# A minibinder against a bacterial DUF4160 domain-containing protein

The starting design is a helical minibinder of 88 residues. It lays its first and fourth helices against a bacterial DUF4160 domain-containing protein, covering a helical surface and the adjoining strands and loop.

Target sequence: MPQVFKIGSYWVYFWANENEPLEPIHVHVAQGAPSANATKIWITRAGKCYLSNNNSQIPPRVLRNIMAIIEARSAEVVAKWTSFFGEAHYFC

Starting binder sequence: MSKEKSSNLSKKEEDQIWAAAEIFMKTAKKEGAKAVKKAVIQVEKEKGPKLSPMARKYLREFRKYVEKNPDVTSEDIFNFNEDFIDRN

In silico complex, binder last:
């Protein structure tokens, strides 16, 4: 499971083997250990965050701040995803 | 076992601090790190009188931090905020 980076107490990561077929580029956000209930965020072609779900119920303003950081570092997400899967396509 | 939220910060105080962080993170992203100090000064002037004492303490400490860290990033701002909340 590739970890992309950490934002304070939150890990930003993606699953290595959840593709059949490969999903659009996205990350999960979890405080502590990776979880099936982690918040899921699509990375758009423009390098923005599009929230898929907030199943882990991160407080809305904290989540917005996390997404702002992910957007600022979206090139790292794209690079790590592309290195791992060989390609990337976007939900939007 | 329930010692997790004995902090002096209320939900509203935490929200004020995160709202300020949102402004500073947007500033860092859109205008660069050098603009963040100006944004802190502006928030202090415009919102300071209506902020809680703890949120004003946050702004003073964050201003000093930015002065010492001119290349501040959104991640630095987030980490500073979590650390401030955790220790108060």

All structures and outcomes here come from computed predictions, not from measurements.

On binder helix 1, D15 and E22 form salt bridges with target R61, and E22 also pairs with target R64. Binder W18 and M25 rest along the same target helix. On binder helix 4, F78 sits between that helix and the strands, E75 pairs with target R73, and N79 and E82 hydrogen-bond to the target loop at G8 and S9.

Each candidate is made from, and compared with, the best design so far, called the parent. All mutations are in the binder.

## The two contact helices

The first candidate carries A19G, which removes a helix 1 methyl group lying against target R61. With the parent as the baseline, predicted affinity stays about level. Glycine only grazes R61, and the salt bridge from binder K29 to target E71 disappears, so neither contact seems to contribute much. The parent is retained.

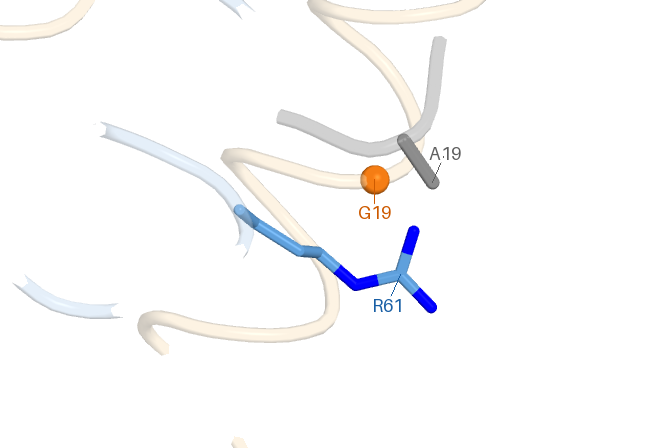
Binder mutation A19G beside target R61, with the old side chain in gray, the new residue in orange and the target in blue. Here and below, any dashes link polar atoms that lie close in one sampled model; the text goes by what most predictions agree on, which may be fewer bonds.

The next candidate combines E75Q and E82K on helix 4, replacing the glutamate paired with target R73 and the one that touches target G8 and hydrogen-bonds to S9. Modelling suggests that the pair greatly hinders recognition, and it is dropped. No reliable binding pose emerges. Losing acidic groups opposite an arginine and the loop's hydrogen-bond donors is a plausible cause, but the effects cannot be separated.

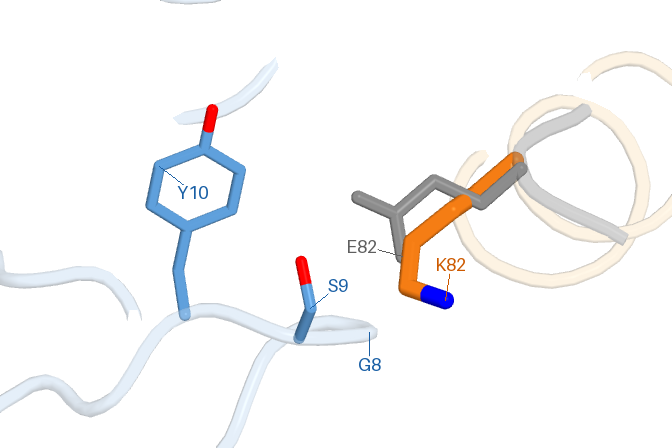
E82K near target G8, S9 and Y10, with the variant superimposed on the parent's pose.

E82M alone replaces the glutamate bonded to the backbone and side chain of target S9. This variant is predicted to bind far worse and is set aside. Its placement on the target is uncertain. Methionine offers similar reach but no carboxylate, which suggests that the loop needs a good hydrogen-bond acceptor.

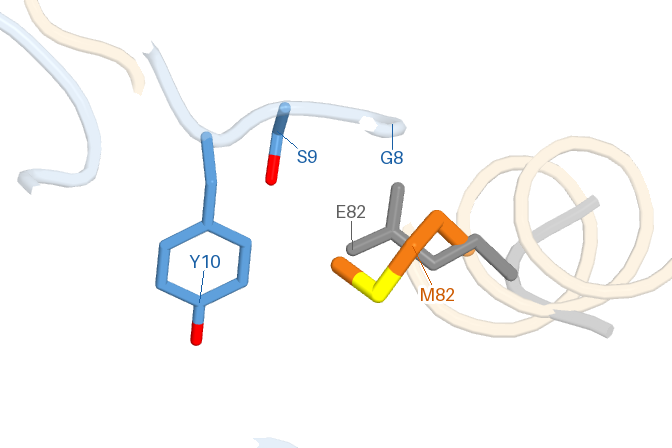
E82M with target G8, S9 and Y10.

W18V and N79S shorten a side chain on each helix. In the parent, W18 covers target R61, V62 and N65, while N79 hydrogen-bonds to the backbone of target G8. The computed effect on binding is a large reduction, so the parent stays. The candidate has no well-defined pose. Valine probably cannot cover the same surface, and serine may fall short of the loop; either could be responsible.

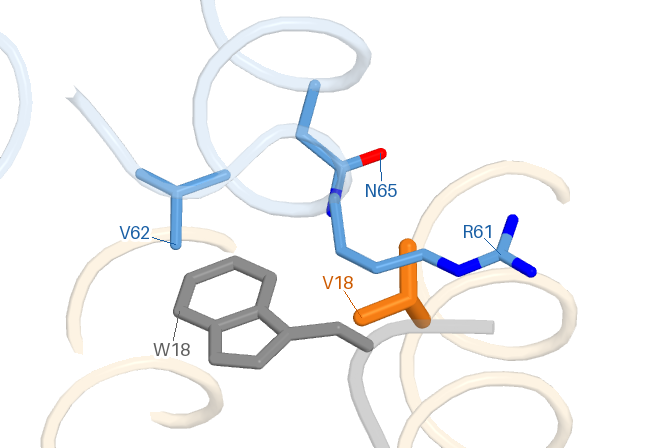
W18V with target R61, V62 and N65.

## Helix 1 along the target helix

A21G trims a helix 1 alanine that only brushes target N65. With this mutation included, the binder is expected to outbind the parent, and it becomes the new parent. G21 makes no lasting target contact, but neighboring binder E22 now rests against N65. A small shift of the helix may be involved, although the contacts do not clearly explain the gain.

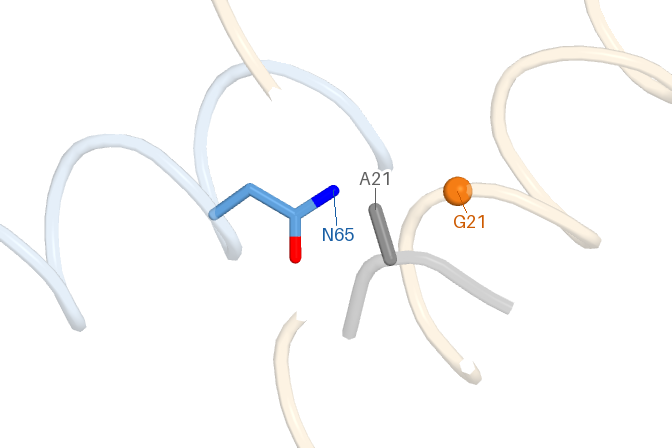
A21G beside target N65.

A19D and E22Y come together. Binder A19 lies against target R61, while E22 pairs with target R61 and R64 and touches N65. Against the parent, the mutations raise predicted affinity greatly, and both are carried forward.

D19 keeps the packing against R61 and takes over the salt bridges to R61 and R64. Y22 lies across target R64 and N65, with a backbone hydrogen bond to N65. Elsewhere, binder D15 gains packing against target R61 and binder E75 against target I69, although binder K11 comes near the like charge of R61. The pair may work by dividing the labor, with aspartate supplying charge and tyrosine a broad surface, but neither can be credited alone.

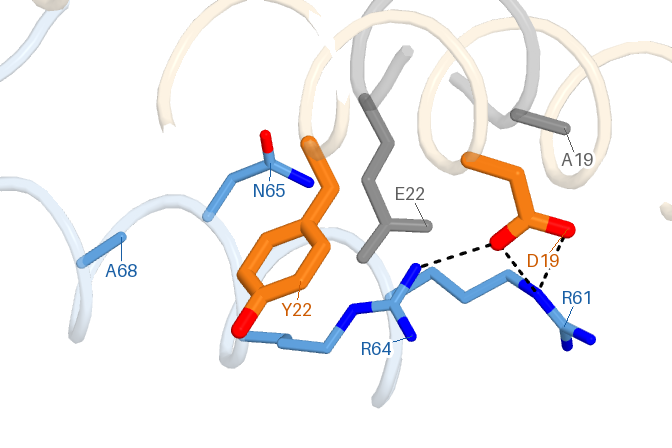
A19D and E22Y with target R61, R64, N65 and A68.

## Acidic positions in and around the interface

D83R reverses the charge of a helix 4 residue with no persistent target contact. Modelling suggests little effect on recognition, and the parent is kept. Arginine finds no partner either, so the position appears to lie outside the interface.

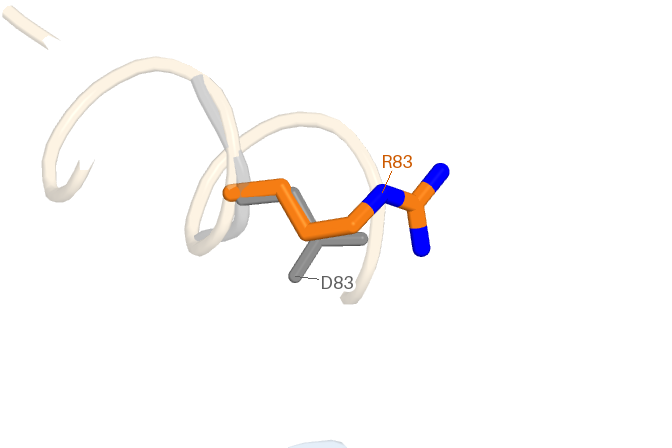
D83R, with no target residue near enough to be drawn.

D19S removes the carboxylate paired with target R61 and R64. For this variant, predicted binding is worse, so aspartate stays. Serine hydrogen-bonds to R61 but cannot form salt bridges, which supports a role for negative charge here once position 22 no longer supplies it.

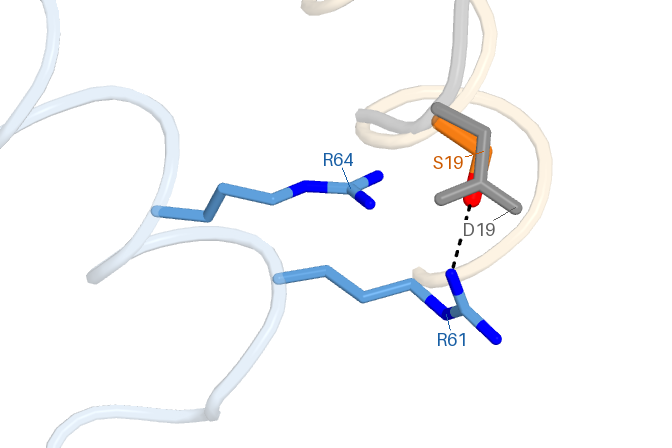
D19S with target R61 and R64.

D19Y replaces the same arginine-paired aspartate, and comes with F78M, which replaces the ring lodged among target I7, G8, Y10, V62, N65, I66 and I69. Relative to the parent, the computed result is a large loss of binding, and the candidate is discarded. It cannot be placed reliably on the target. Lost charge, added bulk near the arginines and altered packing at position 78 are all possible causes.

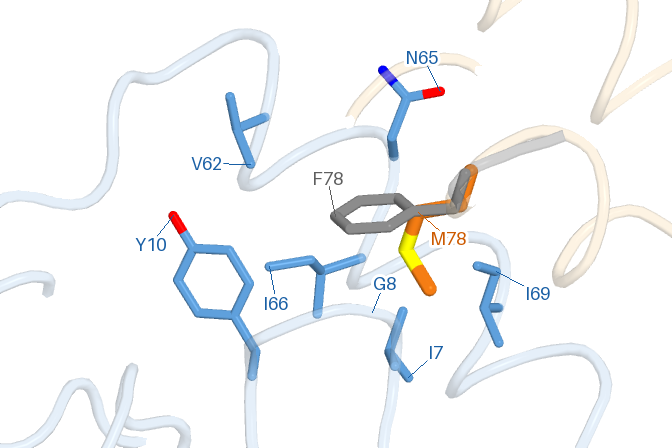
F78M among target I7, G8, Y10, V62, N65, I66 and I69, with the variant superimposed on the parent's pose.

D15E lengthens a helix 1 side chain that touches and pairs with target R61. With glutamate in place, the binder is expected to track the parent closely, and it does not replace it. The packing and salt bridge both persist, while binder K11 is no longer close to R61. The flexible arginine seems able to accommodate either acid.

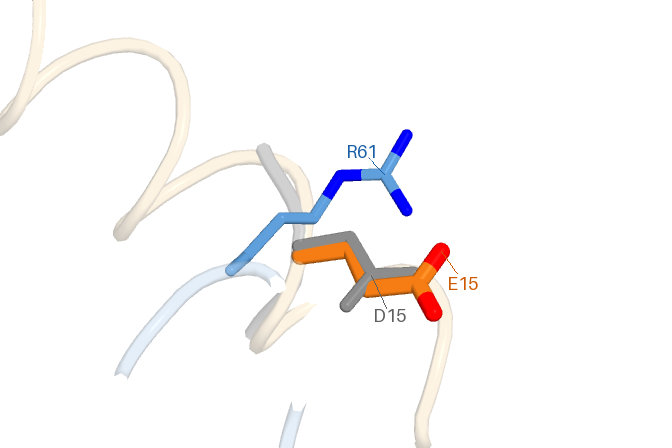
D15E beside target R61.

D76E makes the same extension on helix 4, at a residue that does not consistently reach the target. Predicted affinity remains near the parent's baseline, and the mutation is not kept. Glutamate also stays out of contact, which probably accounts for the result.

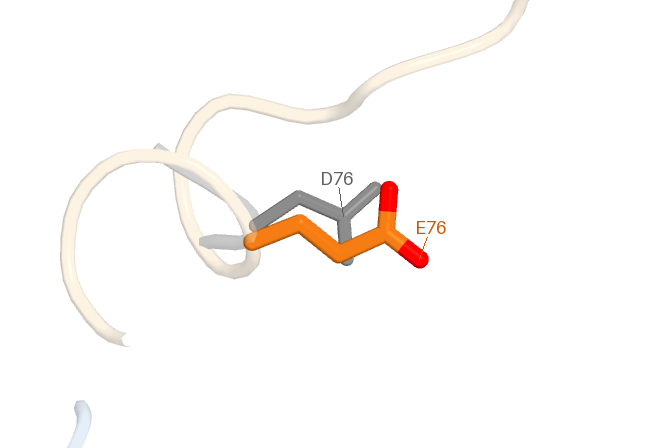
D76E, with no target residue within drawing range.

D19E and E82D change length while conserving charge. Binder D19 rests on target R61 and pairs with R61 and R64; binder E82 lies against target G8 and S9 and hydrogen-bonds to S9. Modelling suggests that the combination severely hinders recognition, so the parent stands.

The salt bridges and hydrogen bonds survive, but both positions lose their packing, as does binder E75 against target I69. Close fit may therefore matter as well as charge, though the share of each mutation is unknown.

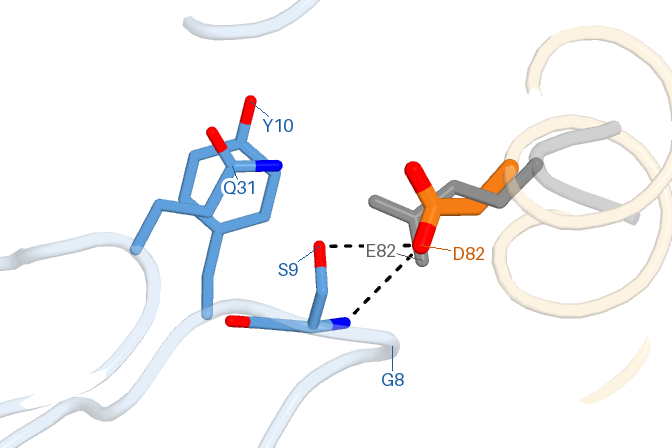
E82D with target G8, S9, Y10 and Q31.

## The nonpolar face and its surroundings

S74M replaces a small polar residue on helix 4 that touches target I69. This variant is predicted to bind better and becomes the parent. Methionine spans target A68, I69 and A72, and its flexible side chain probably buries this nonpolar patch more fully than serine can.

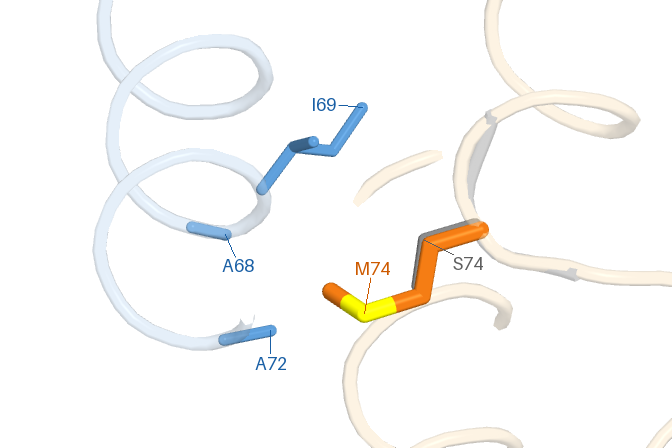
S74M with target A68, I69 and A72.

W18K and E82H replace the tryptophan covering target R61, V62 and N65 and the glutamate bonded to target S9. Their computed effect is to reduce binding sharply, and neither is retained. No dependable pose is found. Lysine would bring positive charge beside R61, and histidine would remove the carboxylate facing the loop. Both are plausible liabilities, but this candidate does not distinguish them.

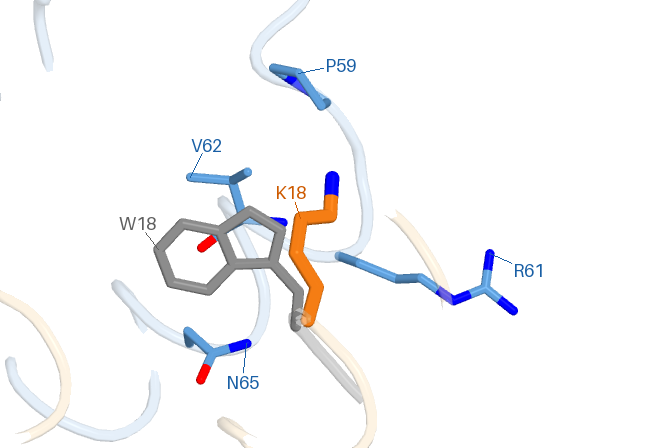
W18K near target P59, R61, V62 and N65, with the variant superimposed on the parent's pose.

P49E changes a proline in helix 2 that has no regular contact with the target. With this mutation, the binder is expected to perform much like the parent, which is kept. Glutamate does not engage the target either. Binder K29 is no longer near the like charge of target K48, apparently to little benefit.

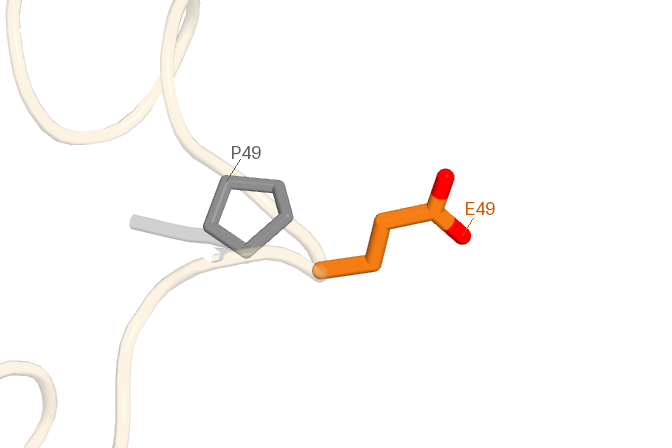
P49E, with the parent superimposed on the variant's pose and no target residue close enough to show.

Y22F removes the hydroxyl from a ring that now lies against target R64, N65 and A68. Predicted affinity holds at about the parent's level, and tyrosine stays. Phenylalanine preserves the packing and the backbone hydrogen bond to N65, suggesting that the hydroxyl is dispensable.

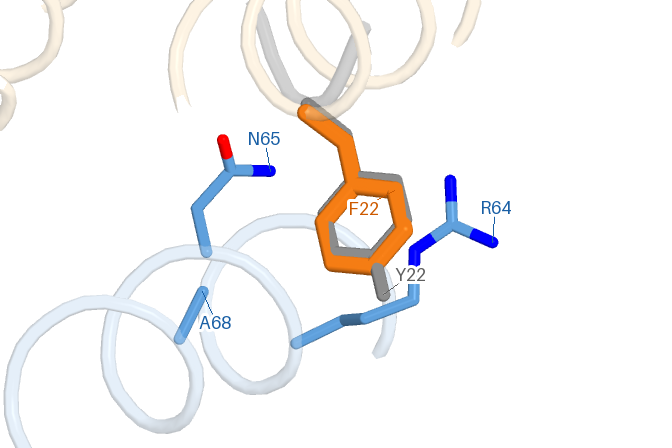
Y22F with target R64, N65 and A68.

F78M, now on its own, replaces the ring seated between the target's helix and strands. Modelling suggests that recognition is essentially unaffected, and the parent remains. Methionine still touches target I7, Y10, I66 and I69, but not G8, V62 or N65, and binder N79 loses its hydrogen bond to G8. Covering the hydrophobic center of this site appears sufficient. This points toward D19Y, or the combination, as the cause of the earlier loss with D19Y and F78M, although that candidate also lacked M74.

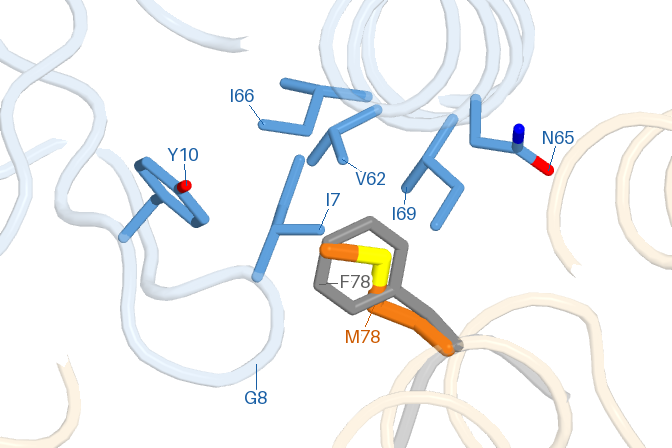
F78M among target I7, G8, Y10, V62, N65, I66 and I69.

## The interface as a whole

The best design of the series carries A19D, A21G, E22Y and S74M. It is predicted to bind far better than the starting design, and its interface is modelled with confidence.

Final binder sequence: MSKEKSSNLSKKEEDQIWDAGYIFMKTAKKEGAKAVKKAVIQVEKEKGPKLSPMARKYLREFRKYVEKNPDVTMEDIFNFNEDFIDRN

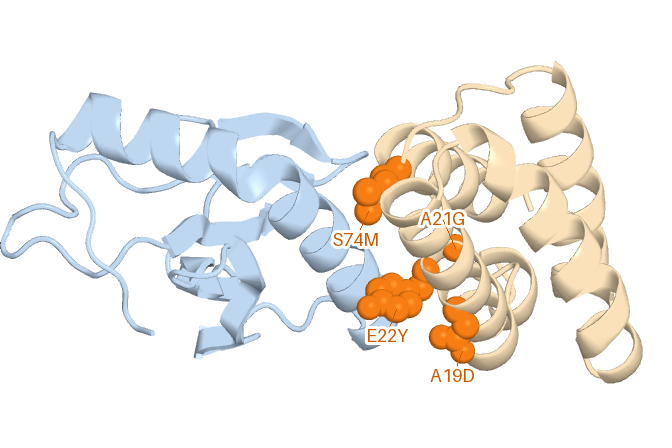
The final complex, with the target in pale blue, the binder in pale orange and the side chains that differ from the start as orange spheres.

On binder helix 1, the predictions favor acids facing the target's R61 and R64 patch: either aspartate or glutamate at 15, and aspartate at 19. Beside them, they favor broad rings against the target helix, with tryptophan at 18 and tyrosine or phenylalanine at 22, though the evidence for W18 comes only from paired mutations. Glycine is preferred to alanine at 21 for reasons that remain unclear.

On helix 4, they favor methionine at 74 over the target's nonpolar patch, phenylalanine or methionine at 78, and glutamate at 82 to hydrogen-bond to target S9. Binder E75 and N79 add polar contacts, but neither is mutated alone. Positions 49, 76 and 83 tolerate the substitutions tried.

The predictions argue most directly against removing the carboxylate at binder position 19 or 82. They also discourage changing the lengths of those acids together, since salt bridges and hydrogen bonds can persist in a design that has lost close packing and is expected to bind much more weakly.